# Substitutions in a minibinder against enamine/imine deaminase

The target was enamine/imine deaminase from Budviciaceae.

Target sequence: MRKTGWFFIIAATLFSAGVSQAAQRNVITPEGAKPSKLFSPAIEANGLIFTSGQLALDPASGKIEGDIEAQTRQAMKNLQTVLAAGGSSLDHLVKINIYLKNIDDYAKMNQVYVTFFNGAPPARTALQVGNIPMDGLIEIEGIAVKR

Starting binder sequence: DEERRRRLEAAHRRYKRLDGTYTRLTDELAAALAAEDSEEVRRRIASLRQQLAVVFEKMVATVAEIRRLQ

The two are predicted to dock like this:
């Protein structure tokens, strides 16, 4: 049979507009935080949030007070506040670094720390350091995905 | 002024009360996390986490008020 069945394959040219995402970074500042020339509270870049180290500063008094349990609780609340200002949360952390003045506080720190996570906690480093600013017992920093 | 000072003192007292509540709730949550797993314990944990979220939001708002009044 000389039947020329011409099948026109319409090649739909998909213009995938390659979105060139320029690298950008945004400063994250909690409401009413005191400005600093030395560091930002956090930086957001490429869907990630990098926080400065959080001391156990009481945001109402501006002081560091209490034992390792109290200071762990306060440092974790401060981290939560910074992440929330960036549109994220503790359950979006991918990495946390914990710096202890004294490694003997490790177990007491963990007893408080565990209460801040629902589900799988982030990857973690915890270690003793030589000193912490303002005579703090703990300093905590984190990396989170933006929500 | 005298009204601003009074409001600032009230905000500090409210913050301290909220912080005490937050501390108690985290202690209760730590105890619940250490308990034997059960549906009742899981519901208790969920309730404590919800209460903590509410208290935390109130604490954040109170800090903002303190900073505004200073």
């Amino acid at each position: 049979m000389r039947k020329t069945g011409w099948f026109f394959i319409i090649a739909a040219t998909l213009f995938s507009a390659g979105v060139s995402q320029a690298a950008q970074r945004n400063v994250i500042t909690p409401e009413g935080a005191k400005p600093s020339k030395l560091f930002s509270p956090a930086i957001e870049a490429n869907g990630l949030i990098f926080t400065s180290g959080q001391l156990a500063l009481d945001p109402a008094s501006g002081k560091i007070e209490g034992d390792i349990e109290a200071q762990t609780r306060q440092a974790m609340k401060n981290l939560q506040t910074v992440l929330a200002a960036g549109g994220s949360s503790l359950d979006h952390l991918v990495k946390i670094n914990i710096y202890l003045k004294n490694i003997d506080d490790y177990a007491k720190m963990n007893q408080v720390y565990v209460t801040f996570f629902n589900g799988a906690p982030p990857a973690r480093t915890a270690l003793q350091v030589g000193n912490i600013p303002m005579d703090g017992l703990i300093e905590i920093e984190g990396i989170a995905v933006k929500r | 002024d005298e009204e601003r000072r009074r409001r600032l003192e009230a905000a500090h007292r409210r913050y301290k009360r909220l912080d005490g509540t937050y501390t108690r709730l985290t202690d209760e949550l730590a105890a619940a996390l250490a308990a034997e797993d059960s549906e009742e314990v899981r519901r208790r944990i969920a309730s404590l986490r919800q209460q903590l979220a509410v208290v935390f939001e109130k604490m954040v708002a109170t800090v903002a008020e303190i900073r505004r009044l200073q």

All structures were computer models, and binding effects were predicted from their interfaces rather than measured.

## Round 1

The binder substitutions Y15->H and F56->Y together improved predicted binding over the starting design. On helix 2, F56 had rested against target K77, Q80 and T81. Tyrosine kept the Q80 contact and hydrogen-bonded to T81, including its backbone. On helix 1, H15 still touched target A60 but lost tyrosine's hydrogen bond to target D58. The added hydroxyl at 56 plausibly suited its polar surroundings, although neither substitution was tested alone. This variant became the incumbent.

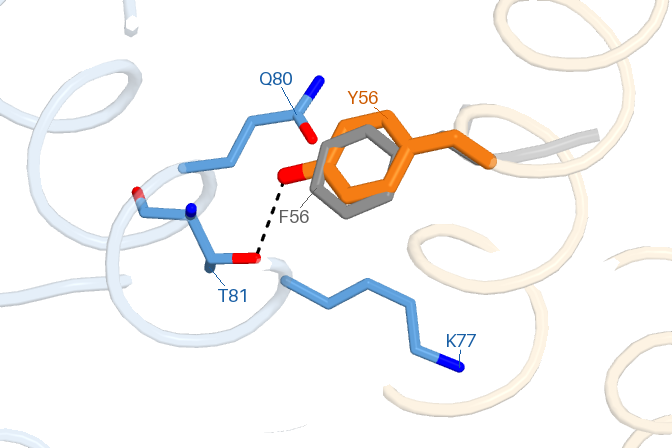
F56->Y beside target K77, Q80 and T81, with the old side chain gray, the new one orange and target residues blue. In every panel, a dashed line is a polar contact in that particular model; the discussion ignores those that don't recur across predictions.

## Round 2

With R67->H on binder helix 2, predicted binding was essentially unchanged. Arginine had hydrogen-bonded to the backbone of target E31 and touched G32, whereas histidine bonded to the backbone of target P59. One loop contact apparently compensated for another, and the incumbent kept R67.

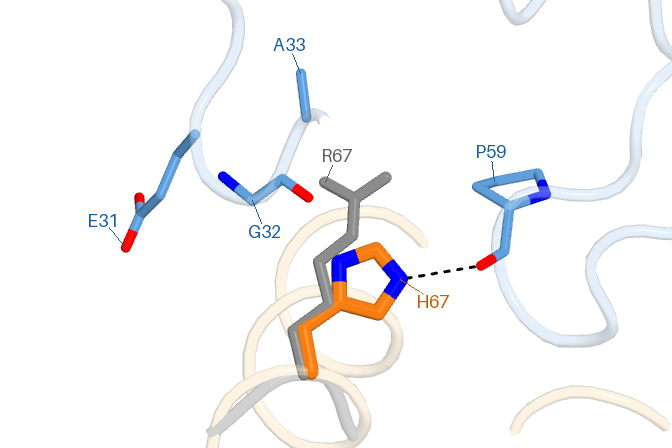
R67->H with target E31, G32, A33 and P59.

## Round 3

Combining H15->G, D19->G and L33->F on binder helix 1 greatly reduced predicted binding. In the incumbent, H15 touched target A60, D19 formed a salt bridge with target K77, and L33 met target V114. The variant could not be placed reliably, so its contacts were unknown. The glycines removed side chains and may also have destabilized the helix. All three substitutions were discarded.

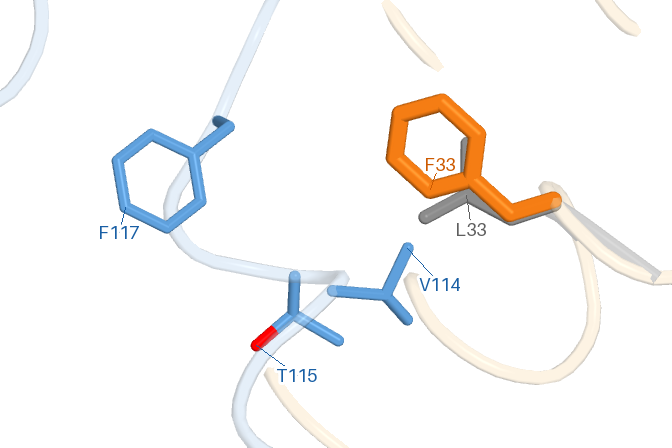
L33->F overlaid on the earlier design's pose, near target V114, T115 and F117.

## Round 4

A binder carrying T26->D, L33->G and Y56->H ranked far worse than the incumbent and was dropped. D26 replaced a hydrogen bond to target R73 with a salt bridge and also bonded to target T115. H56 hydrogen-bonded to target T81, as tyrosine had, and to Q80. G33 lost leucine's contact with target V114. Losing that nonpolar contact, or loosening the helix, may have outweighed the polar gains, but the contacts alone did not explain so large a fall.

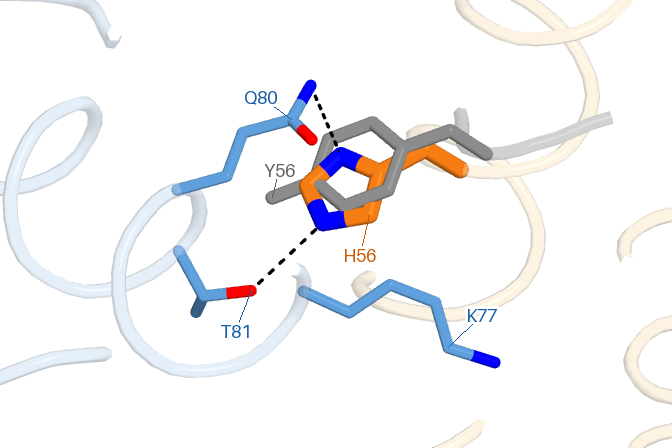
Y56->H with target K77, Q80 and T81.

## Round 5

The binder substitutions L33->Q, R49->I and R67->N sharply reduced predicted binding. R49, on helix 2, had hydrogen-bonded to target N118 and the backbone of T115 and F117, which an isoleucine side chain cannot do. Contacts from L33 to target V114 and from R67 to target E31 were also at stake. No dependable bound model emerged to separate these effects, and the incumbent stood.

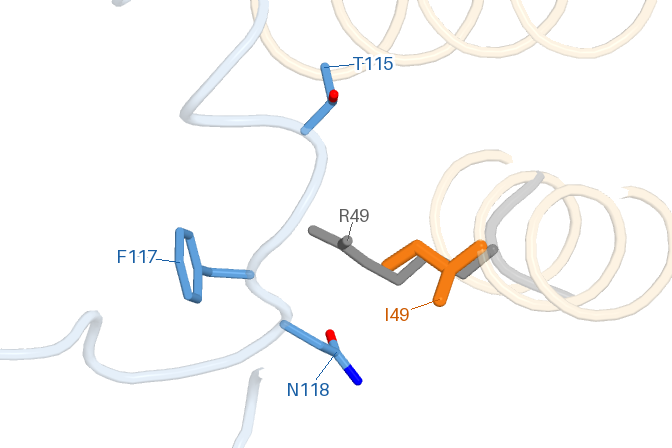
R49->I overlaid on the earlier design's pose, near target T115, F117 and N118.

## Round 6

With M59->E, A64->R and Q70->R, the binder was predicted to bind more tightly. On helix 2, M59 had only grazed target K77, whereas E59 formed a salt bridge with it. Binder A64 and Q70 had lacked stable contacts, but R64 paired with target E31 and the terminal R70 hydrogen-bonded to the backbone of target A60. Better charge matching probably helped, though individual contributions were unresolved. All three entered the incumbent.

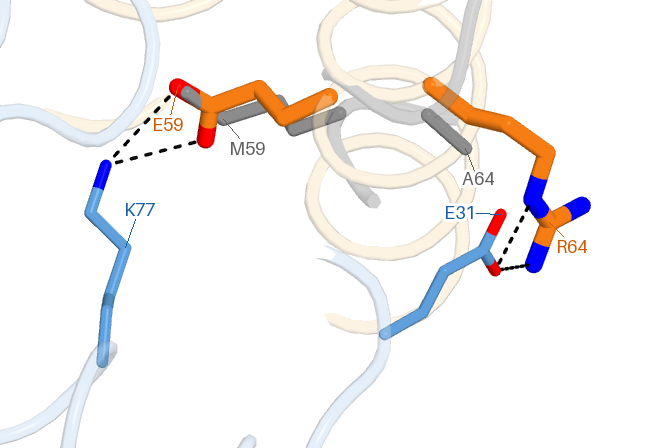
M59->E and A64->R with target E31 and K77.

## Round 7

A30->R on binder helix 1 left the ranking about the same. Alanine had lightly brushed target Q111 and T115, while arginine lay against Q111 and formed a salt bridge with target E69. The cost of desolvating and ordering a long charged side chain may have cancelled the gain. A30 was retained.

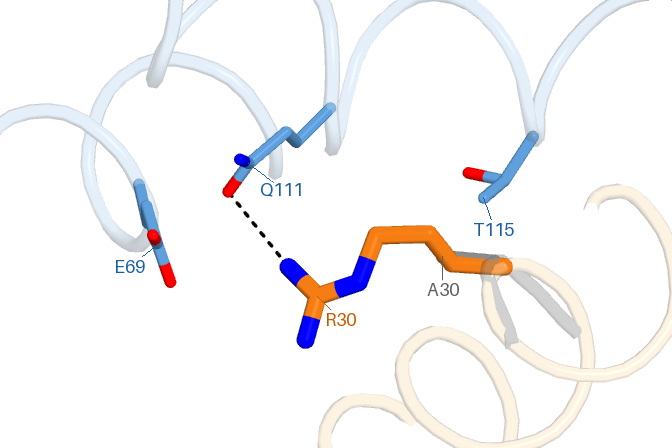
A30->R with target E69, Q111 and T115.

## Round 8

The binder pair L33->I and R64->A made no appreciable difference to predicted binding. Isoleucine covered target V114 and T115 as leucine had, consistent with their similar size and nonpolar character. Alanine gave up the salt bridge to target E31, suggesting that this bridge was dispensable. The incumbent kept L33 and R64.

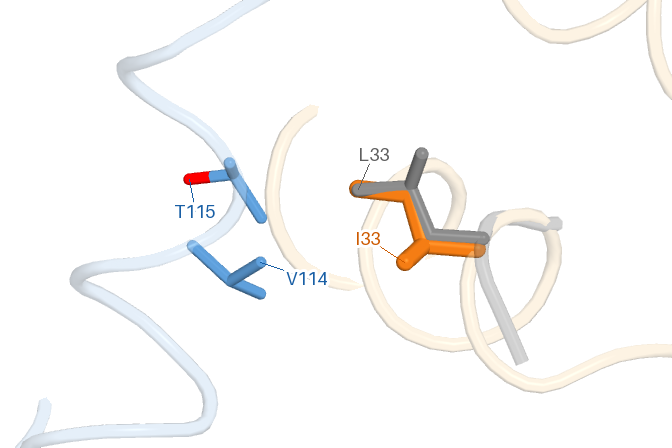
L33->I with target V114 and T115.

## Round 9

After Y22->F and E36->P, the binder ranked roughly level with the incumbent. On helix 1, either aromatic residue at 22 lay against target R73, K77 and F116, so the ring appeared to matter more than the hydroxyl. Binder loop position 36 made no lasting target contact in either form. Neither substitution was adopted.

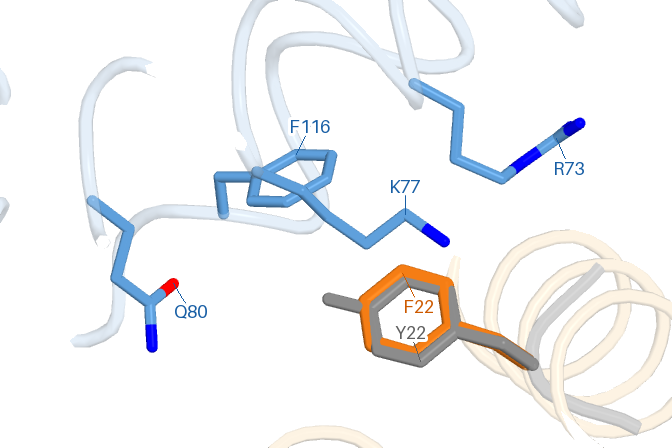
Y22->F with target R73, K77, Q80 and F116.

## Round 10

H15->I and R49->L gave a binder predicted to bind far more weakly. In the incumbent's model, H15 hydrogen-bonded to target D58, and R49 to the backbone of target T115 and F117. The variant had no reliable placement, but neither nonpolar side chain could have supplied those bonds, a likely reason for the decline. It was discarded.

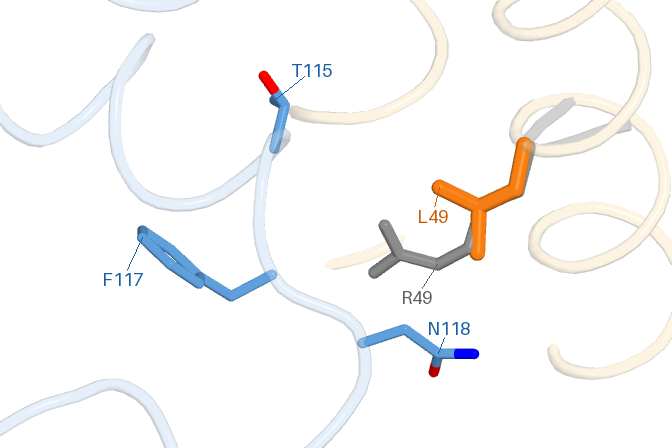
R49->L overlaid on the earlier design's pose, near target T115, F117 and N118.

## Round 11

The binder substitution D19->E left predicted binding effectively unchanged. The longer side chain lost the salt bridge to target K77 and approached the like charge of target D58, while binder H15 gained contact with D58. These mostly unfavorable shifts did not explain the neutral result, although binder E59 may have remained a sufficient partner for K77. D19 stayed.

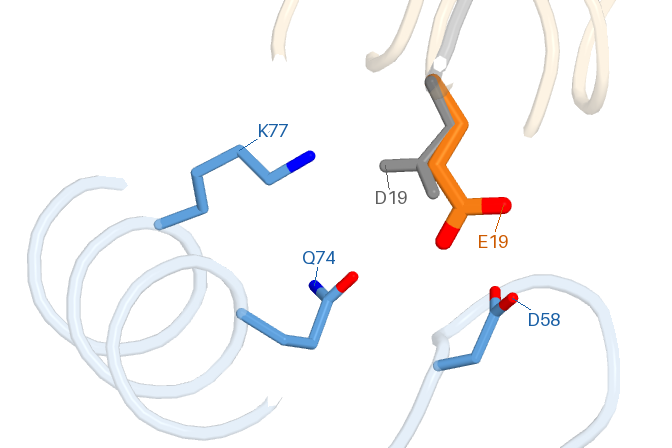
D19->E with target D58, Q74 and K77.

## Round 12

Together, R49->K, I66->N and R67->Q on binder helix 2 ranked far worse. Lysine kept the hydrogen bond to the backbone of target F117 but lost arginine's contacts with T115 and N118. Q67 still touched target G32 but no longer bonded to E31. Position 66 remained marginal to target A60, and binder H12 lost contact with A60. Lysine probably could not replace arginine's broad hydrogen-bonding group, though its effect was not isolated. The incumbent was retained.

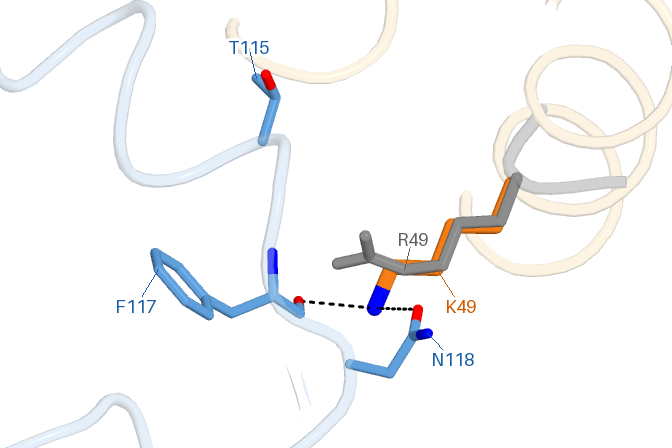
R49->K with target T115, F117 and N118.

## Round 13

L52->R on binder helix 2 improved predicted binding. Leucine had made no persistent target contact. Arginine hydrogen-bonded to the backbone and side chain of target T115 and lay against T115 and F116. Binder T26 also gained contact with T115 while losing its hydrogen bond to target R73. The gain belonged to this single substitution, plausibly because arginine could reach exposed oxygens at the end of the target helix. R52 was carried forward.

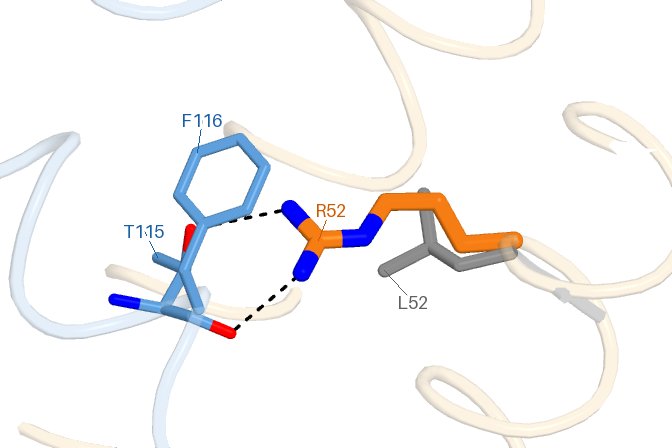
L52->R with target T115 and F116.

## Round 14

Introducing T23->L and R49->Y into the binder reduced predicted binding. L23, on helix 1, still touched target R73 but lost threonine's hydrogen bond to it. Y49 preserved bonding to the backbone of target T115 and F117, perhaps explaining why the decline was smaller than in earlier variants lacking R49. Either the lost bond at 23 or the lost charge at 49 could have been responsible. Neither substitution was kept.

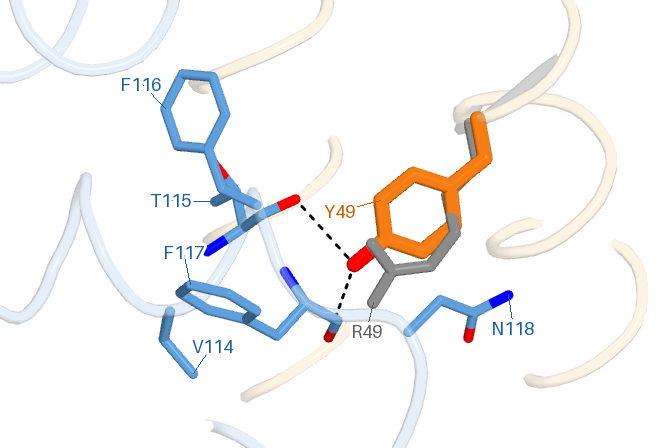
R49->Y with target V114, T115, F116, F117 and N118.

## Round 15

The binder with R49->P, R52->G and Y56->K ranked far below the incumbent and was set aside. Its bound arrangement could not be modelled with confidence. The substitutions removed the arginines around target T115 and the ring beside target Q80 and T81. Proline and glycine may also have disrupted helix 2.

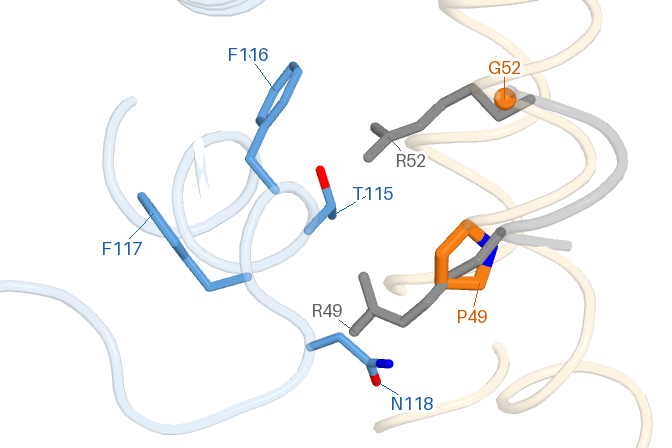
R49->P and R52->G overlaid on the earlier design's pose, near target T115, F116, F117 and N118.

## Round 16

With E39->P and R67->H on binder helix 2, predicted binding stayed about the same. Position 39 had no stable target contact before or after. H67 again exchanged the backbone of target E31 for that of P59, and binder Y56 gained a bond to the backbone of target T81. The exchange again appeared even, and the incumbent stood.

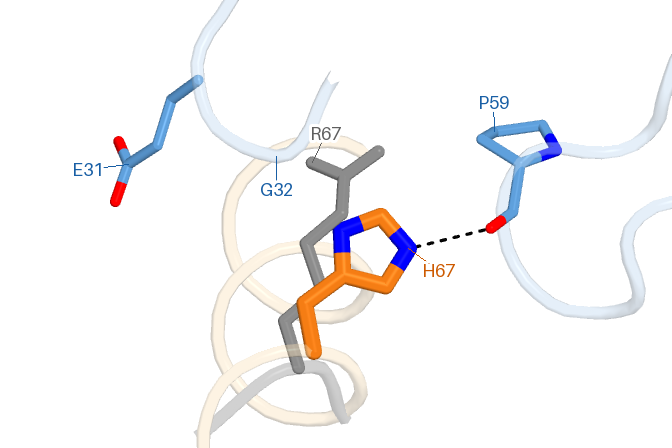
R67->H with target E31, G32 and P59.

## Final design and favored features

The best design came from round 13 and ranked far better than the start, with a confidently predicted interface. It carried Y15->H, L52->R, F56->Y, M59->E, A64->R and Q70->R.

Final binder sequence: DEERRRRLEAAHRRHKRLDGTYTRLTDELAAALAAEDSEEVRRRIASLRQQRAVVYEKEVATVREIRRLR

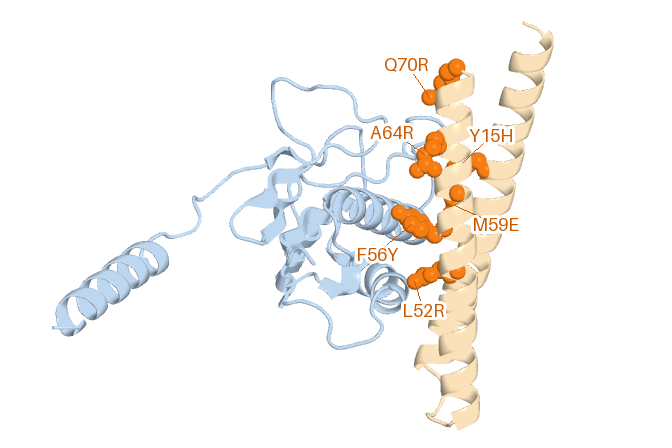
The final complex, with the target pale blue, the binder pale orange and side chains differing from the start as orange spheres.

The predictions favored arginines at binder positions 49 and 52, donating hydrogen bonds around target T115 and F117. Only R52 was tested in isolation, but every variant lacking R49 ranked worse. Favored designs also had an aliphatic residue at 33 against target V114, an aromatic ring at 22 against target R73, K77 and F116, and tyrosine at 56 bonding to target T81. They placed acidic residues at 19 and 59 near target K77, and hydrogen-bonding residues at 15, 23 and 70 near target D58, R73 and A60, respectively.

Binder positions 30, 64 and 67 tolerated some variation, and an extra salt bridge did not reliably improve predicted binding. The predictions disfavored combinations that replaced R49, exchanged hydrogen-bonding side chains for aliphatic ones, or put glycine or proline at helical positions contacting the target.